# Changes to a minibinder for archaeal translation initiation factor 1A

The target was translation initiation factor 1A from Archaea.

Target sequence: MKRKQQHKPIKHNASAEQPQFLRLPKSNEVLGIVIQRLANKHFYVKCSDGKVRLCRMPGSFKFKKMWVRENSIVIVEIPPIQGNIKGEIVYSYNDVGKSKLEERKLLDFVNLL

Starting design: QRKITKKDLKELTKIADTMLEVVDDYKNGGGKTAWVKDFSKKDFKEMMDLLFEIAEDLIAEVLSENKKNKDFRKVLNKFSIADKKKEKILN

Predicted structure:
């Protein structure tokens, strides 16, 4: 089997790779795919637990390089009230993160829900 | 209060159209929001309320300065129609 490029230019990072760079959902969180942008930082998200939620992205721009659009893969925090239909987007994956999730078979819900 | 923009009208229209889609798909099944077909009446009502809450903040910012704006009145009418259809399902 031919490997795709293993030799990359040396990066300026102090460490080569961190064991925790792939953010995964916590116990009160689920994975989701954004199916529709609505307005005012709100989105419909199809979640890995089989539910579709109306989710907001917080007003603070803590994650300035983290943008959300249709087909984005996100982490949704489930609130204690109305958690069947409501959520909060707390993380959005880039292409590298999506590839790692797919490698771990965590994105199967996208096609089967 | 401020003057309503084209961006505001686009966003309000999208929310209103979504509410109309959710109501129709809940009643009939199928459609773009077919995932609502399995909602309880409680969850359906709460979803419709949450959608309208998103629009309420923007409507409140522009309402008094734009009462005669033809496009704004058209969007408000869509919200009224969606609310009437929702109430018919809940009653």
């Amino acid at each position: 089997m031919k490997r795709k490029q293993q030799h990359k230019p040396i990066k300026h990072n102090a460490s080569a790779e961190q064991p925790q760079f792939l953010r995964l959902p916590k116990s009160n969180e689920v994975l989701g795919i954004v199916i529709q942008r609505l307005a005012n930082k709100h989105f419909y998200v199809k979640c890995s637990d089989g539910k579709v939620r109306l989710c907001r992205m917080p007003g603070s721009f803590k994650f300035k390089k983290m943008w959300v659009r249709e087909n984005s893969i996100v982490i949704v925090e489930i609130p204690p009230i109305q958690g069947n239909i409501k959520g909060e987007i707390v993380y959005s994956y880039n292409d590298v993160g999506k590839s790692k999730l797919e490698e771990r078979k965590l994105l199967d819900f996208v096609n089967l829900l | 209060q401020r003057k309503i923009t084209k961006k505001d009208l686009k966003e309000l229209t999208k929310i209103a159209d979504t509410m109309l889609e959710v109501v129709d798909d809940y009643k009939n099944g199928g459609g773009k929001t077919a995932w609502v077909k399995d909602f309880s009446k409680k969850d359906f009502k709460e979803m419709m309320d949450l959608l309208f809450e998103i629009a309420e903040d923007l409507i409140a910012e522009v309402l008094s300065e734009n009462k005669k704006n033809k496009d704004f009145r058209k969007v408000l009418n869509k919200f009224s129609i969606a609310d009437k259809k929702k109430e018919k399902i809940l009653n």

All structures and binding outcomes here were computed, not measured.

Round 1. In a word, the prediction for W35F with M47Y was "worse". In the binder's second helix, Phe35 kept the old tryptophan's contacts with target Tyr44 and Val52. In the third helix, Tyr47 kept methionine's contacts with target Tyr44 and Leu54 and added Ile85, but binder Thr18, Asp43 and Ile54 each lost some packing. Neither change could be blamed alone, and both were dropped.

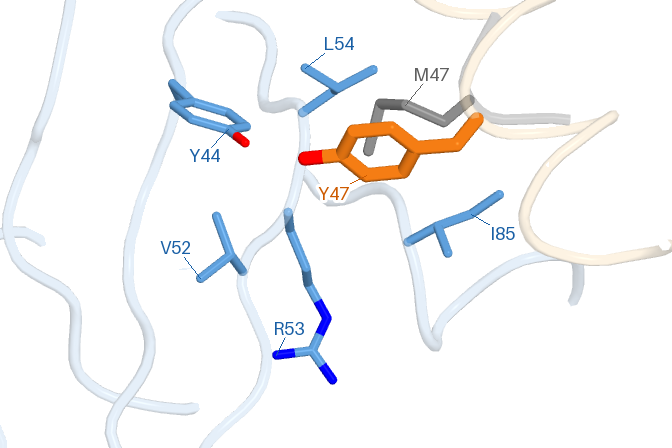
M47Y with target Tyr44, Val52, Leu54 and Ile85, showing the old side chain in gray, the new one in orange and target residues in blue. These views use one predicted model apiece and draw its polar contacts as dashes; the text counts only contacts that most of the models share.

Round 2. What F39L did to predicted binding was strengthen it. The binder's loop residue Phe39 had rested against target Ile85, which the smaller leucine only grazed, and binder Glu11 gained a hydrogen bond to the backbone of target Asn40. Losing the ring may have let the binder settle better. F39L entered the working design.

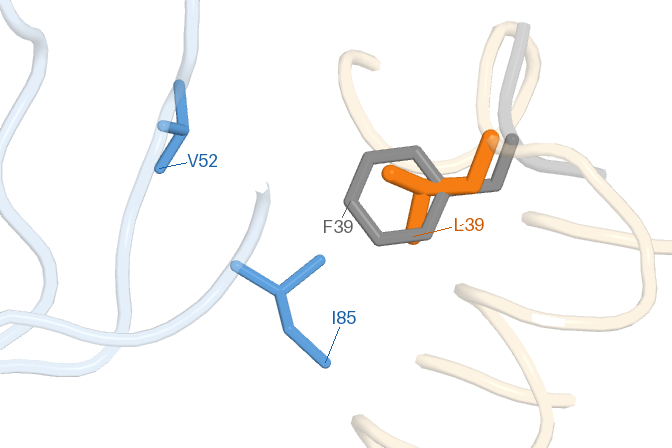
F39L with target Val52 and Ile85.

Round 3. With L50W, binding would probably have been severely compromised. Leu50, in the binder's third helix, lay against target Ile85 and Lys86. Tryptophan kept Lys86 but traded Ile85 for Leu54, suggesting that its broad ring could not fit where leucine had. Leu50 stayed.

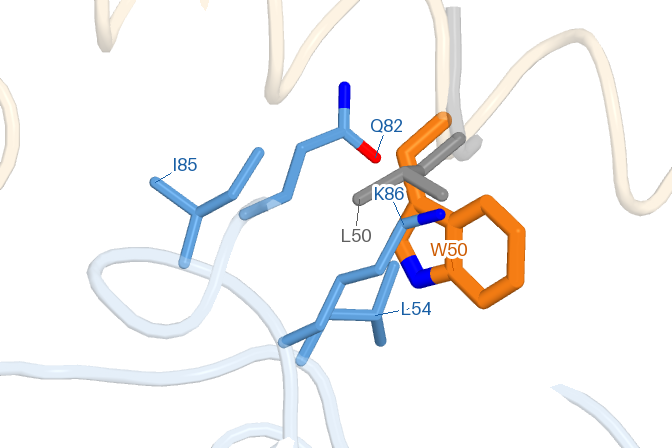
L50W with target Leu54, Ile85 and Lys86.

Round 4. The computed verdict on E46K with L50H was "far worse". Binder Glu46 had brushed target Gln82 and Ile85, while Leu50 met Ile85 and Lys86. The new complex could not be modelled reliably, so its contacts explained nothing. A charge reversal and a more polar ring near target Lys86 were both plausible liabilities, and neither was kept.

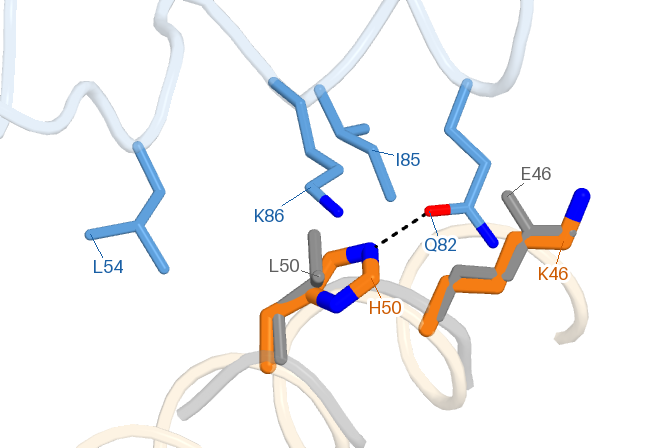
L50H and E46K with target Gln82, Ile85 and Lys86.

Round 5. V22Y weakened predicted binding sharply. Val22, in the binder's first helix, had only skimmed target Tyr44. Tyrosine made fuller contact with it, as did binder Leu51, but binder Glu11 lost its bond to the target Asn40 backbone. The added bulk may have shifted the helix, and the change was discarded.

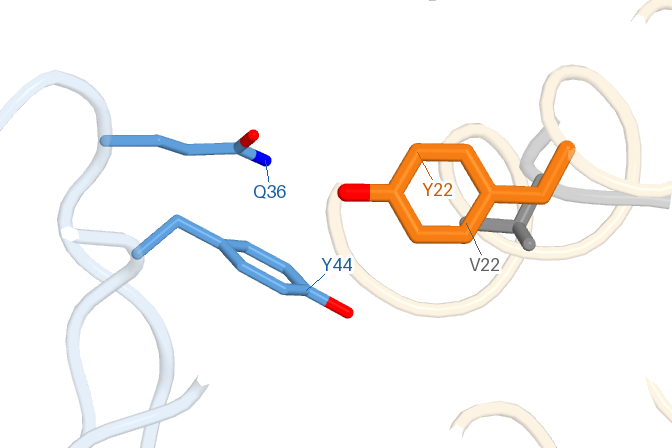
V22Y with target Gln36 and Tyr44.

Round 6. Making K14R and D43E together was expected to improve binding. In the binder's first helix, Arg14 still met target Leu38, but lost lysine's hydrogen bond to the target Arg37 backbone and sat near that residue's positive charge. In the third helix, Glu43 kept aspartate's contact with target Ile85 and, being longer, reached a hydrogen bond with target Asn84. Binder Thr18 regained a bond to target Gln36. The credit could not be divided, and both changes joined F39L in the working design.

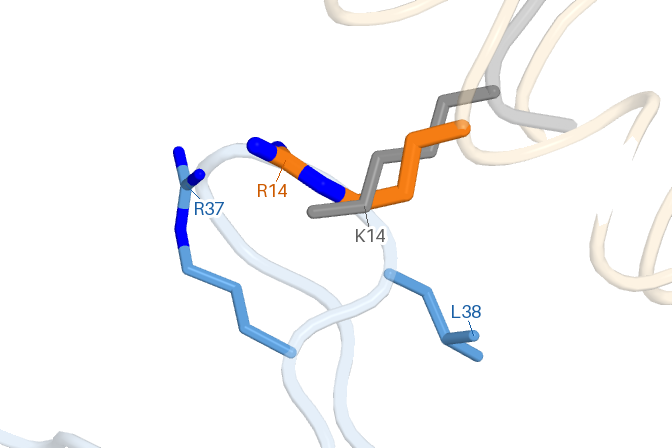
K14R with target Arg37 and Leu38.

Round 7. Summed up briefly, the prediction for M47I was "much worse". Binder Met47 had spanned target Tyr44, Leu54 and Ile85, whereas isoleucine held only Tyr44. A shorter, branched side chain apparently could not bridge this hydrophobic patch, and contacts gained elsewhere did not compensate. Met47 remained.

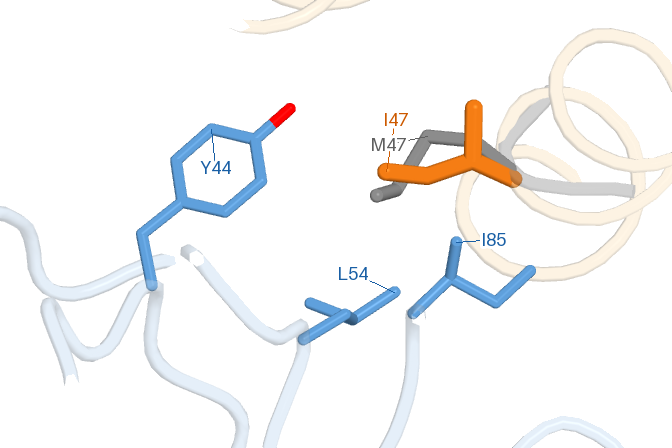
M47I with target Tyr44, Leu54 and Ile85.

Round 8. What T18V did to modelled binding was leave it about as it was. In the binder's first helix, valine preserved threonine's packing against target Leu38 and Tyr44 but could not hydrogen-bond to Gln36. That bond seemed dispensable, perhaps offset by binder Glu11 and Ile15 regaining contact with target Asn40 and Ala39, respectively. The working design kept Thr18.

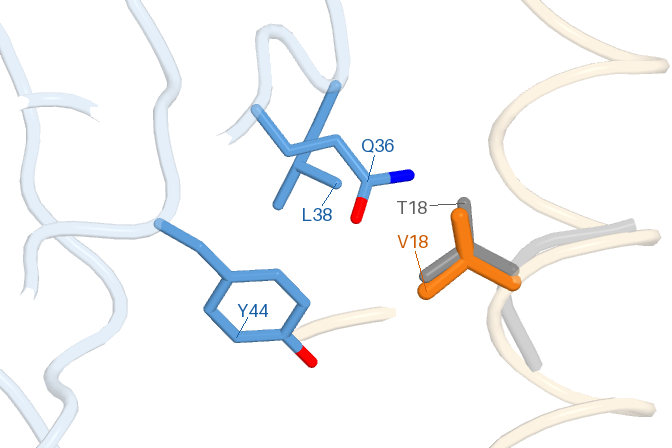
T18V with target Gln36, Leu38 and Tyr44.

Round 9. Had I15L and L51A been adopted, binding would probably have suffered badly. Binder Leu15 met target Leu38 more fully than isoleucine had, but Ala51, in the third helix, largely gave up leucine's contacts with target Leu38 and Leu54. The hydrogen bonds to target Gln36 and Asn84 also went. A cavity at binder position 51 was a plausible cause, though untested alone, and the pair was dropped.

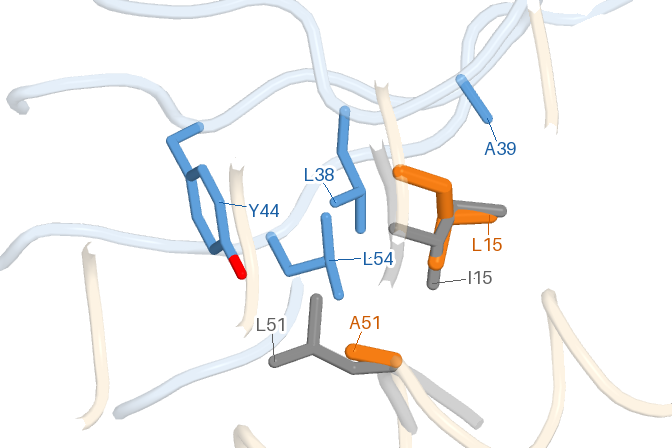
L51A and I15L with target Leu38, Ala39 and Leu54.

Round 10. One word covered the prediction for E46D: neutral. Binder Glu46 had leaned on target Gln82, while the shorter aspartate kept the charge and only brushed Gln82 and Ile85. Close packing there appeared to matter little, and Glu46 stayed.

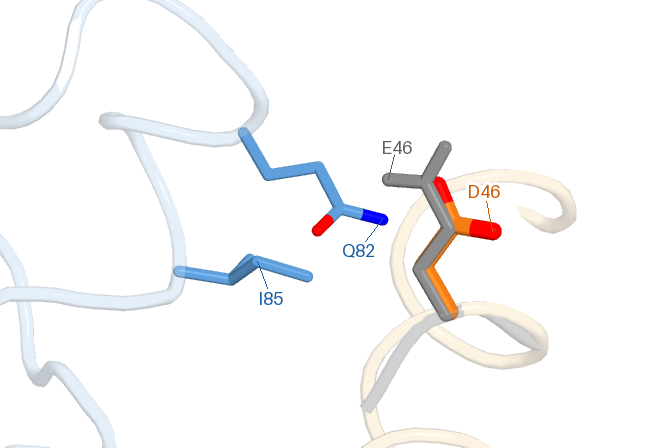
E46D with target Gln82 and Ile85.

Round 11. Together, L51A and K86V weakened computed binding. Binder position 86, in the fourth helix, had no consistent target contact as lysine or valine. Ala51 again fell short of target Leu38 and Leu54, and the bonds to target Gln36 and Asn84 again disappeared. The repetition pointed toward L51A, although an indirect effect of K86V remained possible. Neither was retained.

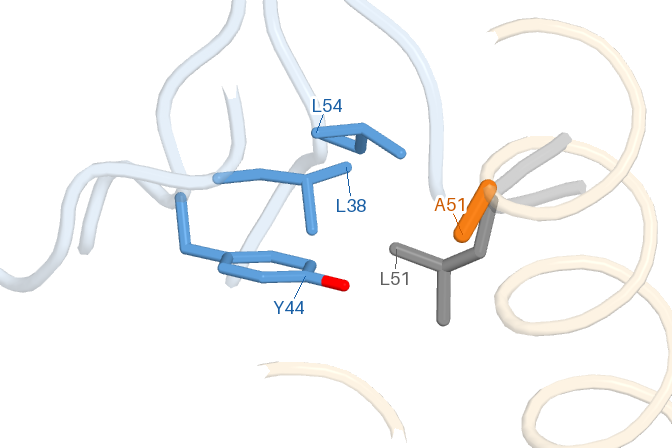
L51A with target Leu38, Tyr44 and Leu54.

Round 12. With I54Y in place, binding was expected to be greatly impaired. In the binder's third helix, Tyr54 met target His42 and Leu54 just as isoleucine had, while binder Thr18 lost its bond to target Gln36 and Glu46 left target Gln82. Those losses hardly explained so large a drop, though the ring may have crowded the site. Binder Ile54 was kept.

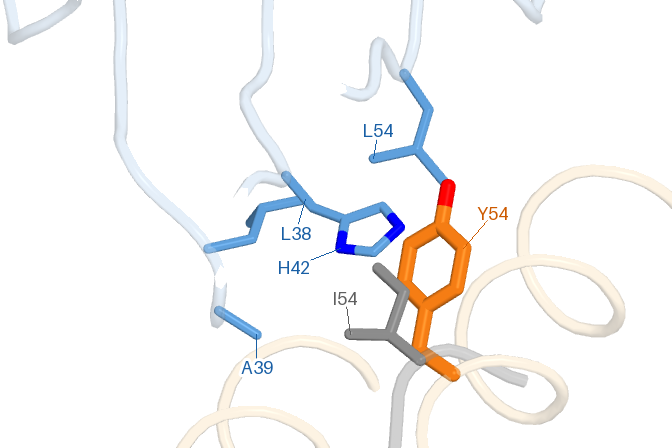
I54Y with target Leu38, His42 and Leu54.

Round 13. The short verdict on M47V, as modelled, was "far worse". Binder Val47 retained target Ile85 but lost methionine's contacts with Tyr44 and Leu54. Like isoleucine, it probably lacked the reach, although reach had not sufficed for tyrosine when paired with W35F. Met47 stayed.

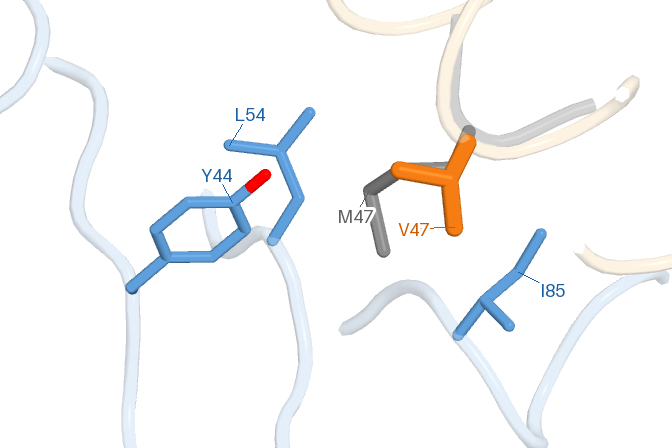
M47V with target Tyr44, Leu54 and Ile85.

Round 14. The effect of T18E with W35F was to weaken predicted binding. Binder Glu18 still lay against target Leu38 and Tyr44, with a hydrogen bond to Tyr44 replacing threonine's to Gln36. Phe35 kept tryptophan's partners, target Tyr44 and Val52, but binder Met47 lost Tyr44. Either a charge on a hydrophobic surface or the smaller ring could have been responsible, and both changes were set aside.

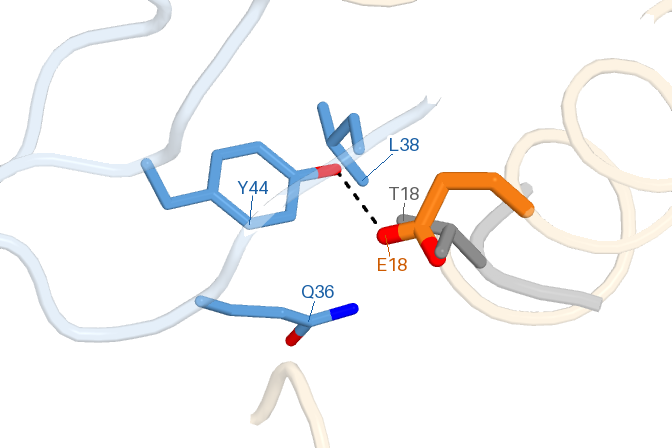
T18E with target Gln36, Leu38 and Tyr44.

Round 15. Had V22I and L39I been kept, binding would probably have been much poorer. Binder Ile22 skimmed target Tyr44 as valine had, and Ile39 lost leucine's faint contact with target Ile85. Target Arg37 gained a salt bridge with binder Glu11 but also a like-charged neighbour in binder Lys7. These shifts did not account for the size of the loss, and the pair was dropped.

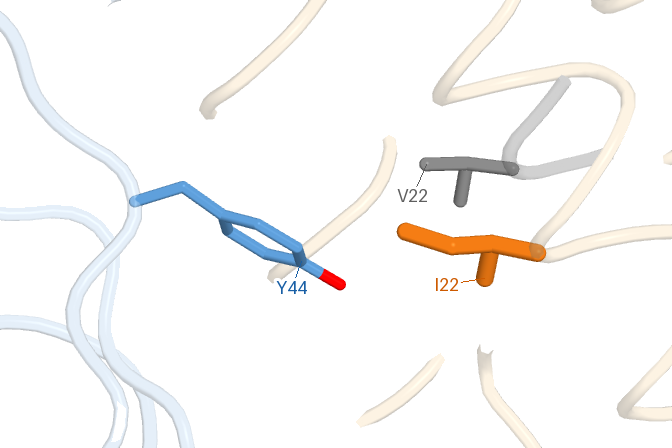
V22I with target Tyr44.

Round 16. Put briefly, the computed result for E43Q was "far worse". Binder Gln43 still touched target Ile85 but lost glutamate's hydrogen bond to Asn84, and binder Thr18 lost its bond to target Gln36. Since the amide is nearly the same size, the charged carboxylate was probably what mattered. Glu43 remained.

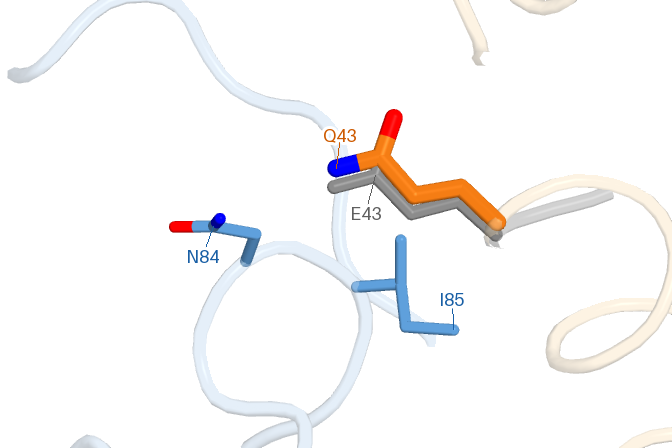
E43Q with target Asn84 and Ile85.

The best design was the one from round 6, carrying K14R, F39L and D43E. It was predicted to bind far better than the start, with a confidently modelled interface.

Final design: QRKITKKDLKELTRIADTMLEVVDDYKNGGGKTAWVKDLSKKEFKEMMDLLFEIAEDLIAEVLSENKKNKDFRKVLNKFSIADKKKEKILN

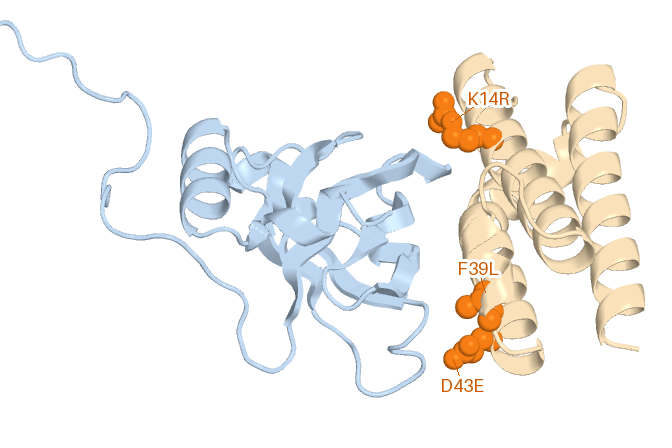
The final complex, with the target in pale blue, the binder in pale orange and side chains that differ from the start as orange spheres.

The predictions favored close-fitting hydrophobic cover of target Leu38, Tyr44, Leu54 and Ile85, mainly from the binder's third helix. That meant a long, flexible methionine at binder position 47, leucines at 50 and probably 51, and isoleucine at 54. Binder Trp35 covered target Tyr44 and Val52, and both variants with phenylalanine there fared worse, though each carried another change. At the edge, the predictions favored glutamate at binder position 43, bonded to target Asn84, and leucine over phenylalanine at 39. Binder position 18 accepted threonine or valine, position 46 accepted either acid, and Arg14 was never tested alone.

The predictions argued against large rings at binder positions 22, 50 and 54, short branched residues at 47, the amide at 43 and, less certainly, alanine at 51. Added contacts alone were a poor guide, since several variants gained them and were still predicted to bind less well.